Substitutions in an antibody Fv against a DUF448 protein

The target is a DUF448 domain-containing protein from Actinomycetota: MTEPVRTCVGCGRKAPQSELARFAAPDGTLVADRKRRLSGRGAYTCRSAACFERARARRAFARTLRRAVAVPAGLNALLDEG

The starting antibody Fv, numbered sequentially along each chain, is: VH: EVQLVESGGGLVQPGGSLRLSCAASGFTFSSYVMSWVRQAPGKGLEWVSVIKIRGSTRYADSVKGRFTISRHNSKNTLYLQMNSLRAEDTAVYYCARLDWDDAVWGQGTTVTVSS VL: DIVMTQSPSFLSASVGDRVTITCRASQGINLIVAWYQQKPGKAPKLLIYADKYLDSGVPSRFSGSGSGTEFTLTISSLQPEDFATYYCQQLDDNARLTFGQGTKLEIK

This is the structural model for those sequences.
Amino acid sequence: MTEPVRTCVGCGRKAPQSELARFAAPDGTLVADRKRRLSGRGAYTCRSAACFERARARRAFARTLRRAVAVPAGLNALLDEG
Amino acid sequence: EVQLVESGGGLVQPGGSLRLSCAASGFTFSSYVMSWVRQAPGKGLEWVSVIKIRGSTRYADSVKGRFTISRHNSKNTLYLQMNSLRAEDTAVYYCARLDWDDAVWGQGTTVTVSS
Amino acid sequence: DIVMTQSPSFLSASVGDRVTITCRASQGINLIVAWYQQKPGKAPKLLIYADKYLDSGVPSRFSGSGSGTEFTLTISSLQPEDFATYYCQQLDDNARLTFGQGTKLEIK
């Protein structure tokens, strides 16, 4: 199986997309999309709270998804800090 | 097919201990956050504990200090060690994979705490 | 701790009715909410995740909405198989997965 390589928008690491967490914002609110059921542009992070928080603080989700993005408070809660 | 199968339930006296196990199959267990959820007879669902991918844990206040969640990733097994059991801990205990966009539940194992 | 309060706790309705169940968090803003259906003797089944997205295979008569601390589950035209207990469940920023107390939906 050949899978795409994606860049973590928090730290810049490149990895196969199966190693990263996928997020999308179909209506402008960021949603985790582990099952990849949401079509359209995705943003990827390492599966760590630090990478997610860096992406949030730097507004990387909005830049990558090319739209305004609201980030729900609990979205990174299931990620380990490491 | 993703499956979660709980075991280890039974009858135990107050103050006793019991260890629950949950065998996982059909997915990469080490890549998922895992939870225990319980349901007392005739009552609603109560989240008990979660263990994250790299081992950090959270507990409901009602069980904190008495219950310990753990995982053994190479055995695809989730555990709940229950100490200092009380009558109010009587419930069906579900092993659950509760993710942002998915949920998988076991069938549950029954714990009865009674004299 | 966040308390999730569902209303009503008990609801009697007829096939074809529109039903709305509300879940209110005691505190918190921009919570992520899921909705579950549970029938007697069975494990819960996911209906709605991330406030409004249907799980695979869930009929389109189910819908979710809400934001902040108030969330609703709506069944647009009740079917016989929809009589069950419904739970909201929130994920907070401390990884607590709190459930509401449940709403039992019975046939009138």

All structures and binding outcomes described here come from computational prediction, not from measurement.

The first mutant, H:D99Y, is predicted to diminish binding sharply. (H: and L: mark the antibody's heavy and light chains; unprefixed residues belong to the target.) H:Asp99, in CDR-H3, forms a salt bridge with Arg34. Tyrosine removes the charge and adds a bulky ring, either of which could explain why this complex cannot be modelled reliably. The starting design remains the parent sequence.

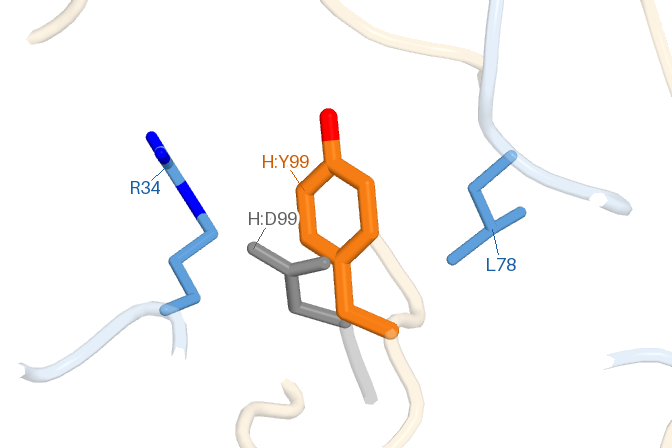
H:D99Y near Arg34 and Leu78, with the old side chain gray, the new one orange and target residues blue. In every panel, a dashed line is a polar contact in that particular model; the text counts only contacts that most of the models share.

With H:W100I/L:A95E, predicted binding is greatly reduced. H:Trp100 in CDR-H3 lies against Ala32, Leu75, Leu78 and Leu79 and hydrogen-bonds to the Leu75 backbone, while L:Ala95 in CDR-L3 touches Ala77. The mutant has no dependable binding geometry. Isoleucine may underfill the hydrophobic patch, or glutamate may be unwelcome beside it.

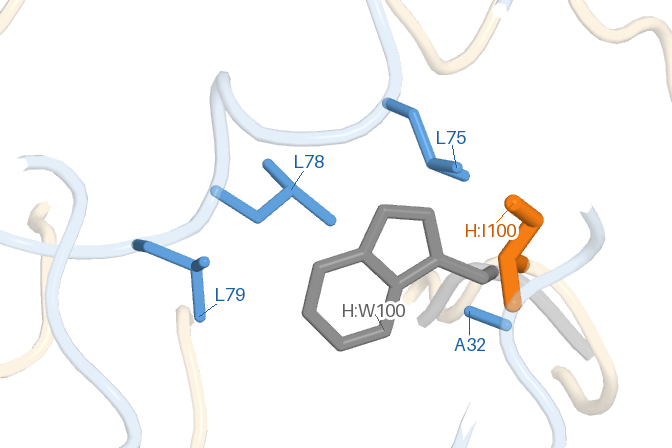
H:W100I overlaid on the parent's pose, with target Ala32, Leu75, Leu78 and Leu79.

H:L98V/L:I32W is far inferior by the score. H:Leu98 in CDR-H3 only grazes Leu78, whereas L:Ile32 in CDR-L1 fits against Pro72, Gly74 and Leu75. One side chain shrinks and the other grows, but the resulting placement is too uncertain to show which matters.

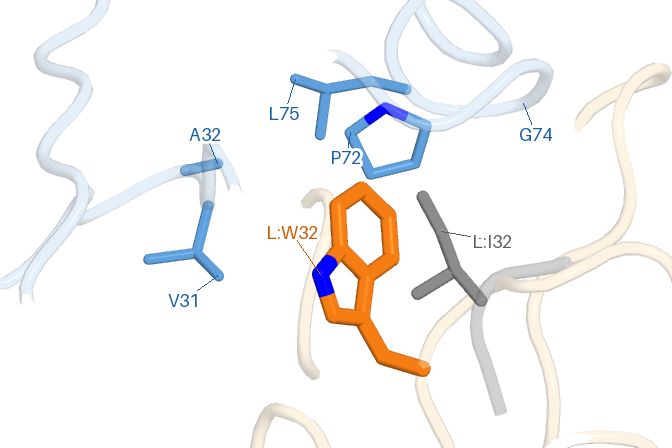
L:I32W with target Val31, Ala32, Pro72, Gly74 and Leu75.

L:A50K is predicted to diminish binding severely. This CDR-L2 position touches Val31 as either alanine or lysine, but elsewhere H:Asp101 loses its packing against Lys35, and L:Ile32 against Pro72. A long, charged side chain in a space suited to a methyl group probably pushes the partners out of register.

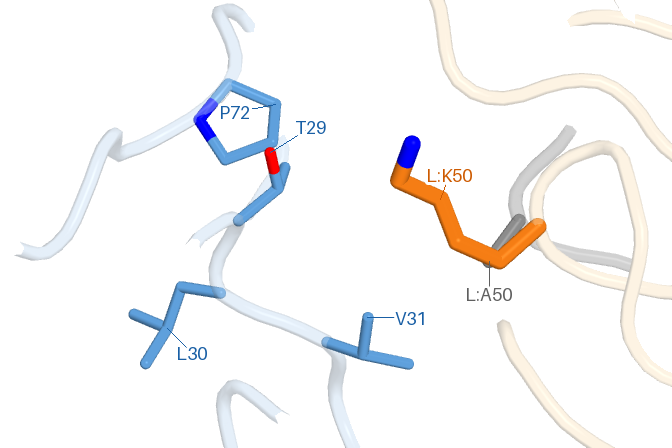
L:A50K with target Thr29, Leu30, Val31 and Pro72.

Tested alone, L:I32W is far inferior by the score. Tryptophan keeps the Leu75 contact but exchanges Pro72 and Gly74 for Val31. L:Asn30 now reaches Ala73, and L:Ala95 leaves Ala77. The large ring seems to distort the fit, and this substitution could by itself account for the earlier result with H:L98V.

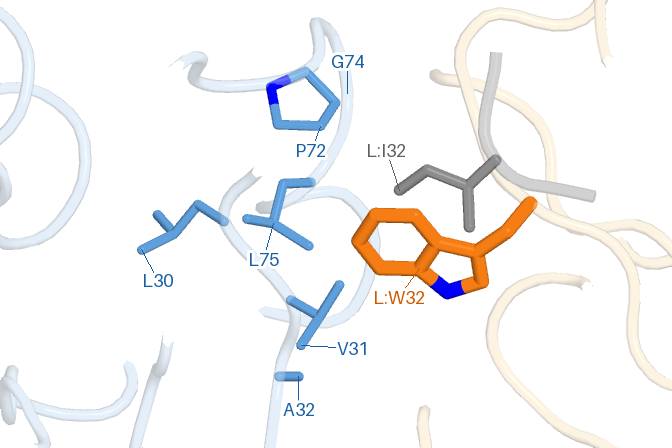
L:I32W with target Leu30, Val31, Ala32, Pro72, Gly74 and Leu75.

Predicted binding is much reduced for L:Y49L/L:Y53L. The framework residue L:Tyr49 rests against Arg37, and L:Tyr53 in CDR-L2 covers Pro26, Val31 and Leu38. With two leucines, no trustworthy complex emerges. Flat aromatic faces often suit arginine and proline, so hydrophobicity alone may be insufficient, although the two effects cannot be separated.

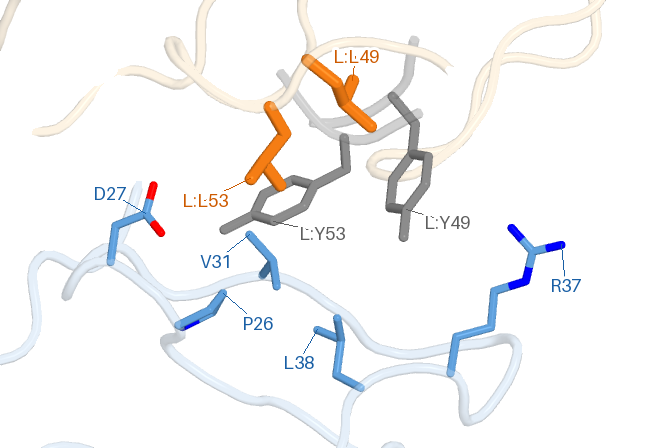
L:Y49L/L:Y53L with target Pro26, Asp27, Val31, Arg37 and Leu38.

H:D102E is inferior by the score. H:Asp102 in CDR-H3 both touches Lys35 and forms a salt bridge with it. Glutamate stays in contact but loses the bridge, and neighbouring H:Asp101 no longer packs against that lysine. Since the charge is conserved, the extra methylene probably misplaces the carboxylate.

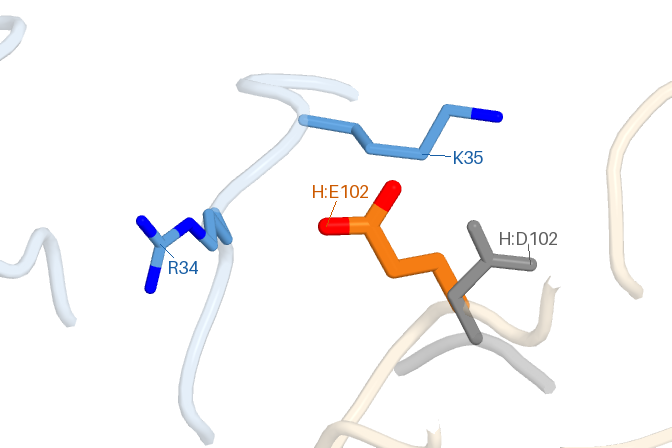
H:D102E with target Arg34 and Lys35.

L:D55Y is predicted to diminish binding. In CDR-L2, L:Asp55 pairs with the positive charge of Arg37. Tyrosine makes no lasting contact with the target, and L:Tyr49 also loses its hold on Arg37. This suggests that the salt bridge helps position the arginine for its other partners.

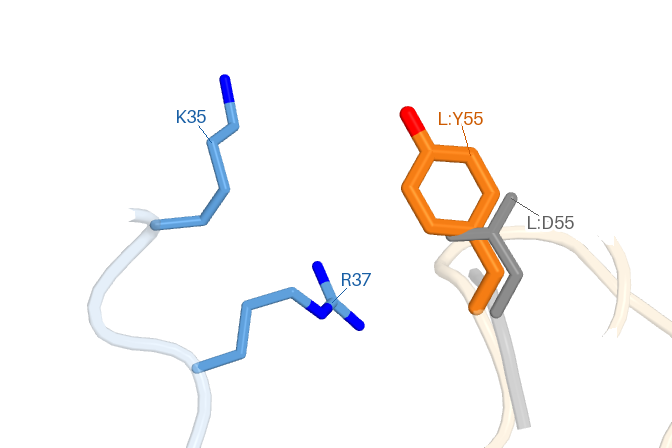
L:D55Y with target Lys35 and Arg37.

H:S31G leaves predicted binding essentially unchanged. H:Ser31 in CDR-H1 hydrogen-bonds to Arg34 through its own backbone, and glycine does the same, so the serine side chain appears dispensable. Without a gain, the substitution is not carried forward.

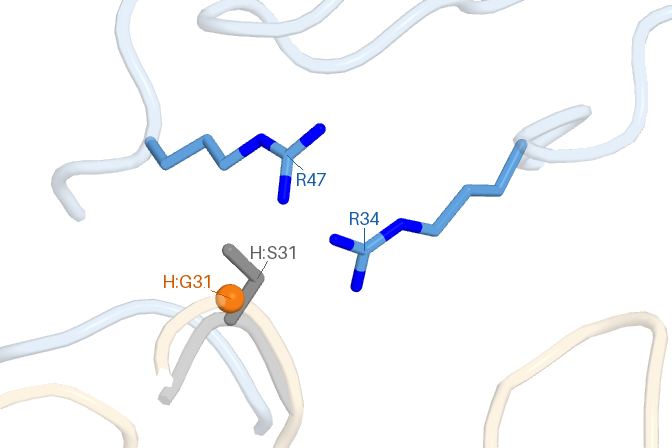
H:S31G with target Arg34 and Arg47.

For H:K52Y, predicted binding is strongly reduced. H:Lys52 in CDR-H2 lies along Leu78 and hydrogen-bonds to the backbones of Ala77 and Leu79. Tyrosine spreads across Leu78, Leu79 and Asp80 but keeps only the bond to Ala77. Broader packing apparently cannot replace a flexible, positively charged side chain that reaches both backbone groups.

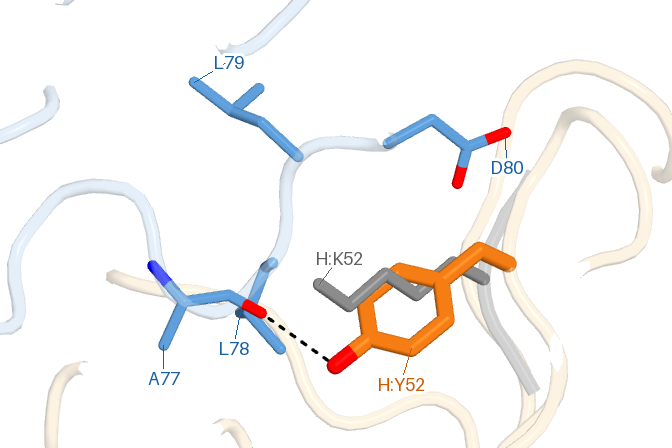
H:K52Y with target Ala77, Leu78, Leu79 and Asp80.

H:R58Y is predicted to boost binding, and this mutant becomes the parent sequence. Neither arginine nor tyrosine at this CDR-H2 position touches the target consistently. Elsewhere, L:Asp93 gains a hydrogen bond to the Gly74 backbone, while the H:Arg54 backbone loses its bond to Asp80 and L:Ala95 parts from Ala77. These mixed, indirect changes do not clearly explain the gain.

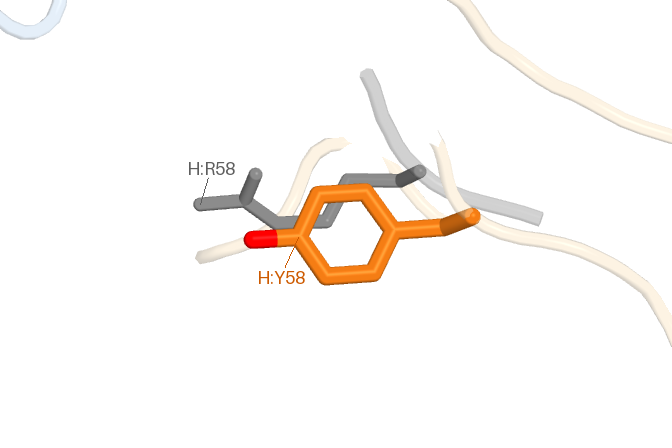
H:R58Y, with no target residue near enough to be drawn.

H:I53R is superior by the score and joins H:R58Y in the parent sequence. H:Ile53 in CDR-H2 merely leans on Asp80, whereas arginine forms a salt bridge with it, while also lying against the like-charged Arg47. H:Lys52 gains a salt bridge to Glu81 and recovers its bond to the Leu79 backbone, and H:Tyr58 now hydrogen-bonds to Glu81. Engaging this acidic stretch plausibly outweighs any repulsion from Arg47.

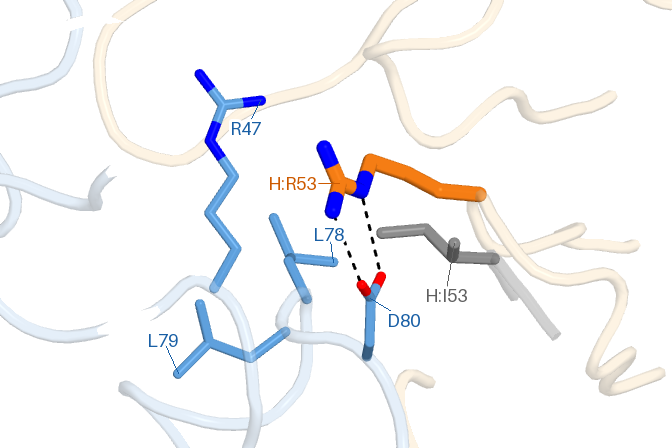
H:I53R with target Arg47, Leu78, Leu79 and Asp80.

L:L91E is far inferior to this new parent sequence by the score. L:Leu91 in CDR-L3 nestles against Ala77 and Leu78, and the glutamate mutant cannot be placed on the target with confidence. The likely cost is burying a carboxylate against nonpolar side chains that cannot compensate for its lost water.

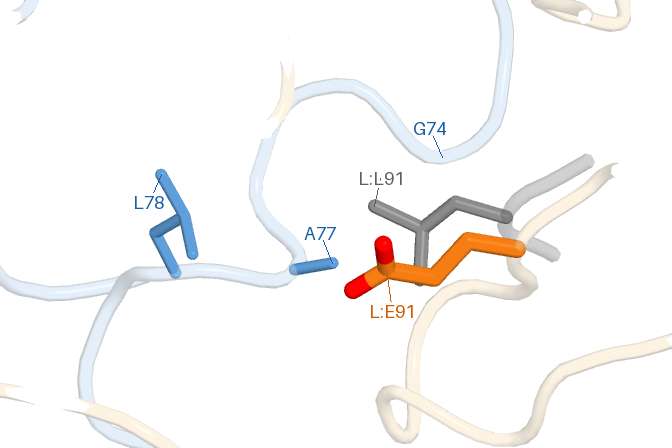
L:L91E with target Gly74, Ala77 and Leu78.

With H:R54Q/L:S56F, predicted binding is reduced. Glutamine preserves the contact of H:Arg54 in CDR-H2 with Asp80 but lacks the complementary charge. In CDR-L2, L:Ser56 hydrogen-bonds to Arg37, which phenylalanine only brushes. Meanwhile the H:Trp100 hydrogen bond shifts from the Leu75 backbone to that of Gly74, and H:Lys52 gains packing against Glu81. Either substitution could be responsible.

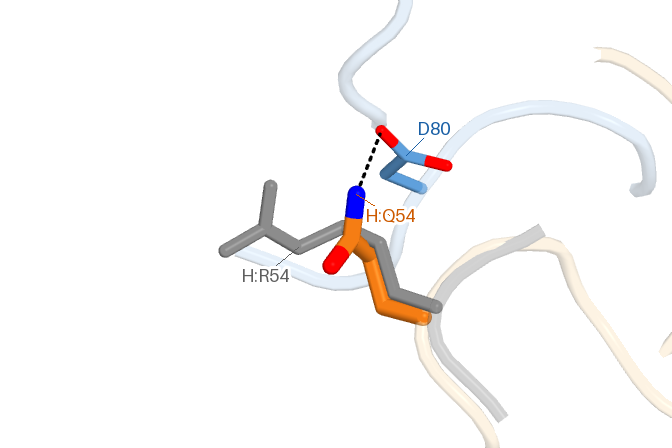
H:R54Q with target Asp80.

H:S31K/H:Y32N is predicted to diminish binding. In CDR-H1, lysine loses the backbone hydrogen bond from H:Ser31 to Arg34 and just skims Arg47. Asparagine replaces the packing of H:Tyr32 against Arg34 with a hydrogen bond, and H:Asp99 gains packing there. The cause may be the missing ring, the added positive charge near two arginines, or both.

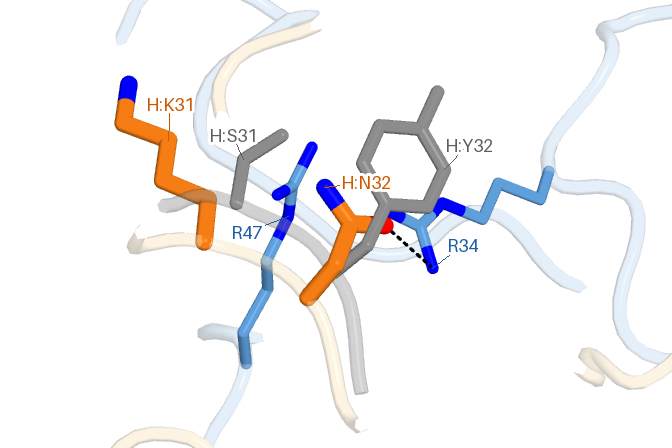
H:S31K/H:Y32N with target Arg34 and Arg47.

L:D93N is about level with the parent sequence by the score and is not retained. L:Asp93 in CDR-L3 hydrogen-bonds to the Gly74 backbone, while asparagine makes only glancing contact with Ala73, Gly74 and Ala77. A backbone bond between L:Asn30 and Ala73 also disappears, suggesting that these bonds contribute little.

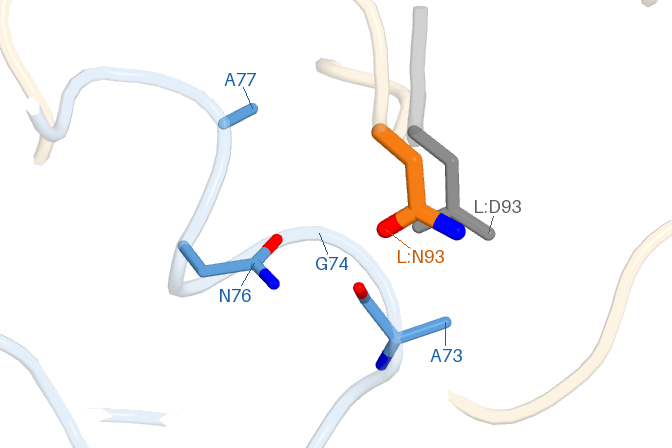
L:D93N with target Ala73, Gly74, Asn76 and Ala77.

For H:W100Y/L:D93N, predicted binding is improved, and both substitutions enter the parent sequence. Tryptophan at this stage contacts Ala32, Leu78 and Leu79 and bonds to the Leu75 backbone. Tyrosine sits against Ala32, Leu75 and Leu78 and hydrogen-bonds to the backbones of Leu75, Ala77 and Leu78. L:Asn93 here keeps the Gly74 bond, though the bond between L:Asn30 and Ala73 is again lost. Because L:D93N alone is neutral, the gain probably comes from H:W100Y, which keeps an aromatic ring and adds a hydroxyl, although the two may cooperate.

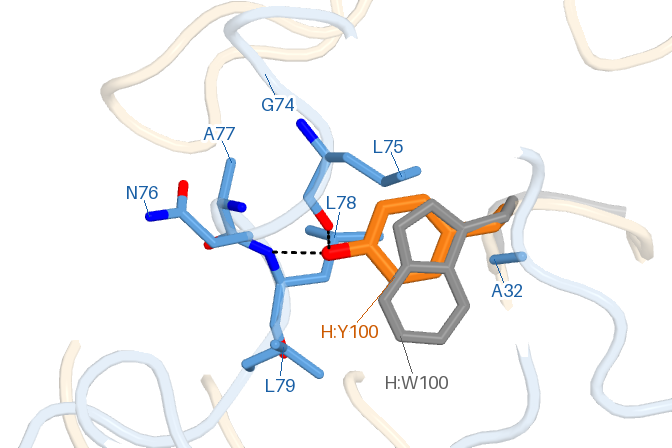
H:W100Y with target Ala32 and the stretch from Gly74 to Leu79.

H:L98M makes no appreciable difference to predicted binding, so leucine stays. Both side chains make only marginal contact with Leu78, consistent with a CDR-H3 position that tolerates a hydrophobic residue of similar size.

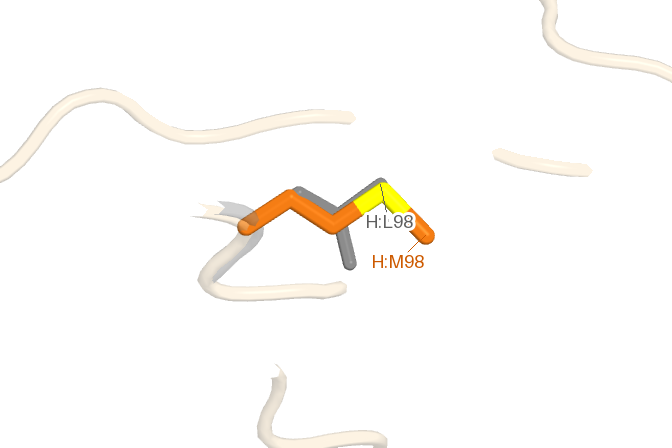
H:L98M, with no target residue near enough to be drawn.

The best design overall carries H:I53R/H:R58Y/H:W100Y/L:D93N. It is far superior to the starting design by the score, and its interface is predicted with confidence.

Its sequence is: VH: EVQLVESGGGLVQPGGSLRLSCAASGFTFSSYVMSWVRQAPGKGLEWVSVIKRRGSTYYADSVKGRFTISRHNSKNTLYLQMNSLRAEDTAVYYCARLDYDDAVWGQGTTVTVSS VL: DIVMTQSPSFLSASVGDRVTITCRASQGINLIVAWYQQKPGKAPKLLIYADKYLDSGVPSRFSGSGSGTEFTLTISSLQPEDFATYYCQQLDNNARLTFGQGTKLEIK

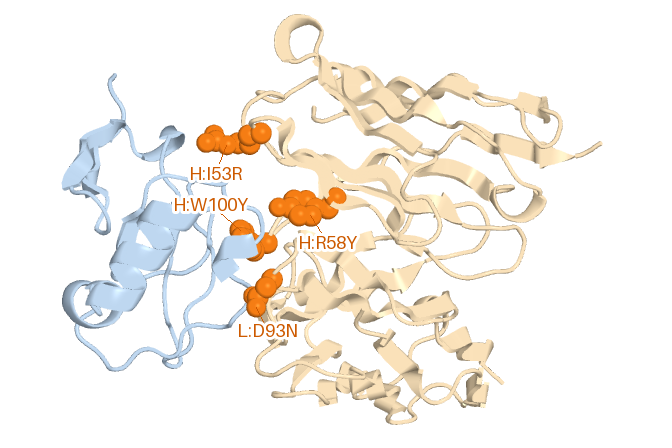
The final complex, with the target pale blue, the antibody pale orange and side chains that differ from the start as orange spheres.

The predictions favor a binder that matches three kinds of surface on this target. The basic loop calls for acidic partners: H:Asp99 for Arg34, H:Asp102 for Lys35 and L:Asp55 for Arg37, with H:Asp101 bonding to the loop's backbone. The acidic Asp80 and Glu81 call for positive and hydrogen-bonding groups, supplied by H:Lys52, H:Arg53, H:Arg54, H:Ser56 and H:Tyr58. The hydrophobic surface around Leu75 and Leu78 suits aliphatic residues at L:Ile32 and L:Leu91, and an aromatic residue that also bonds to the backbone at H:Tyr100. Near Val31 and Arg37, the models favor keeping the small L:Ala50 and the aromatic pair L:Tyr49 and L:Tyr53.

They disfavor placing charges against the nonpolar surface, enlarging L:Ile32 or L:Ala50, and trading salt bridges or the backbone bonds of H:Lys52 for aromatic bulk. Even a substitution that preserves charge can reduce predicted binding when, as at H:Asp102, it changes the side chain's reach.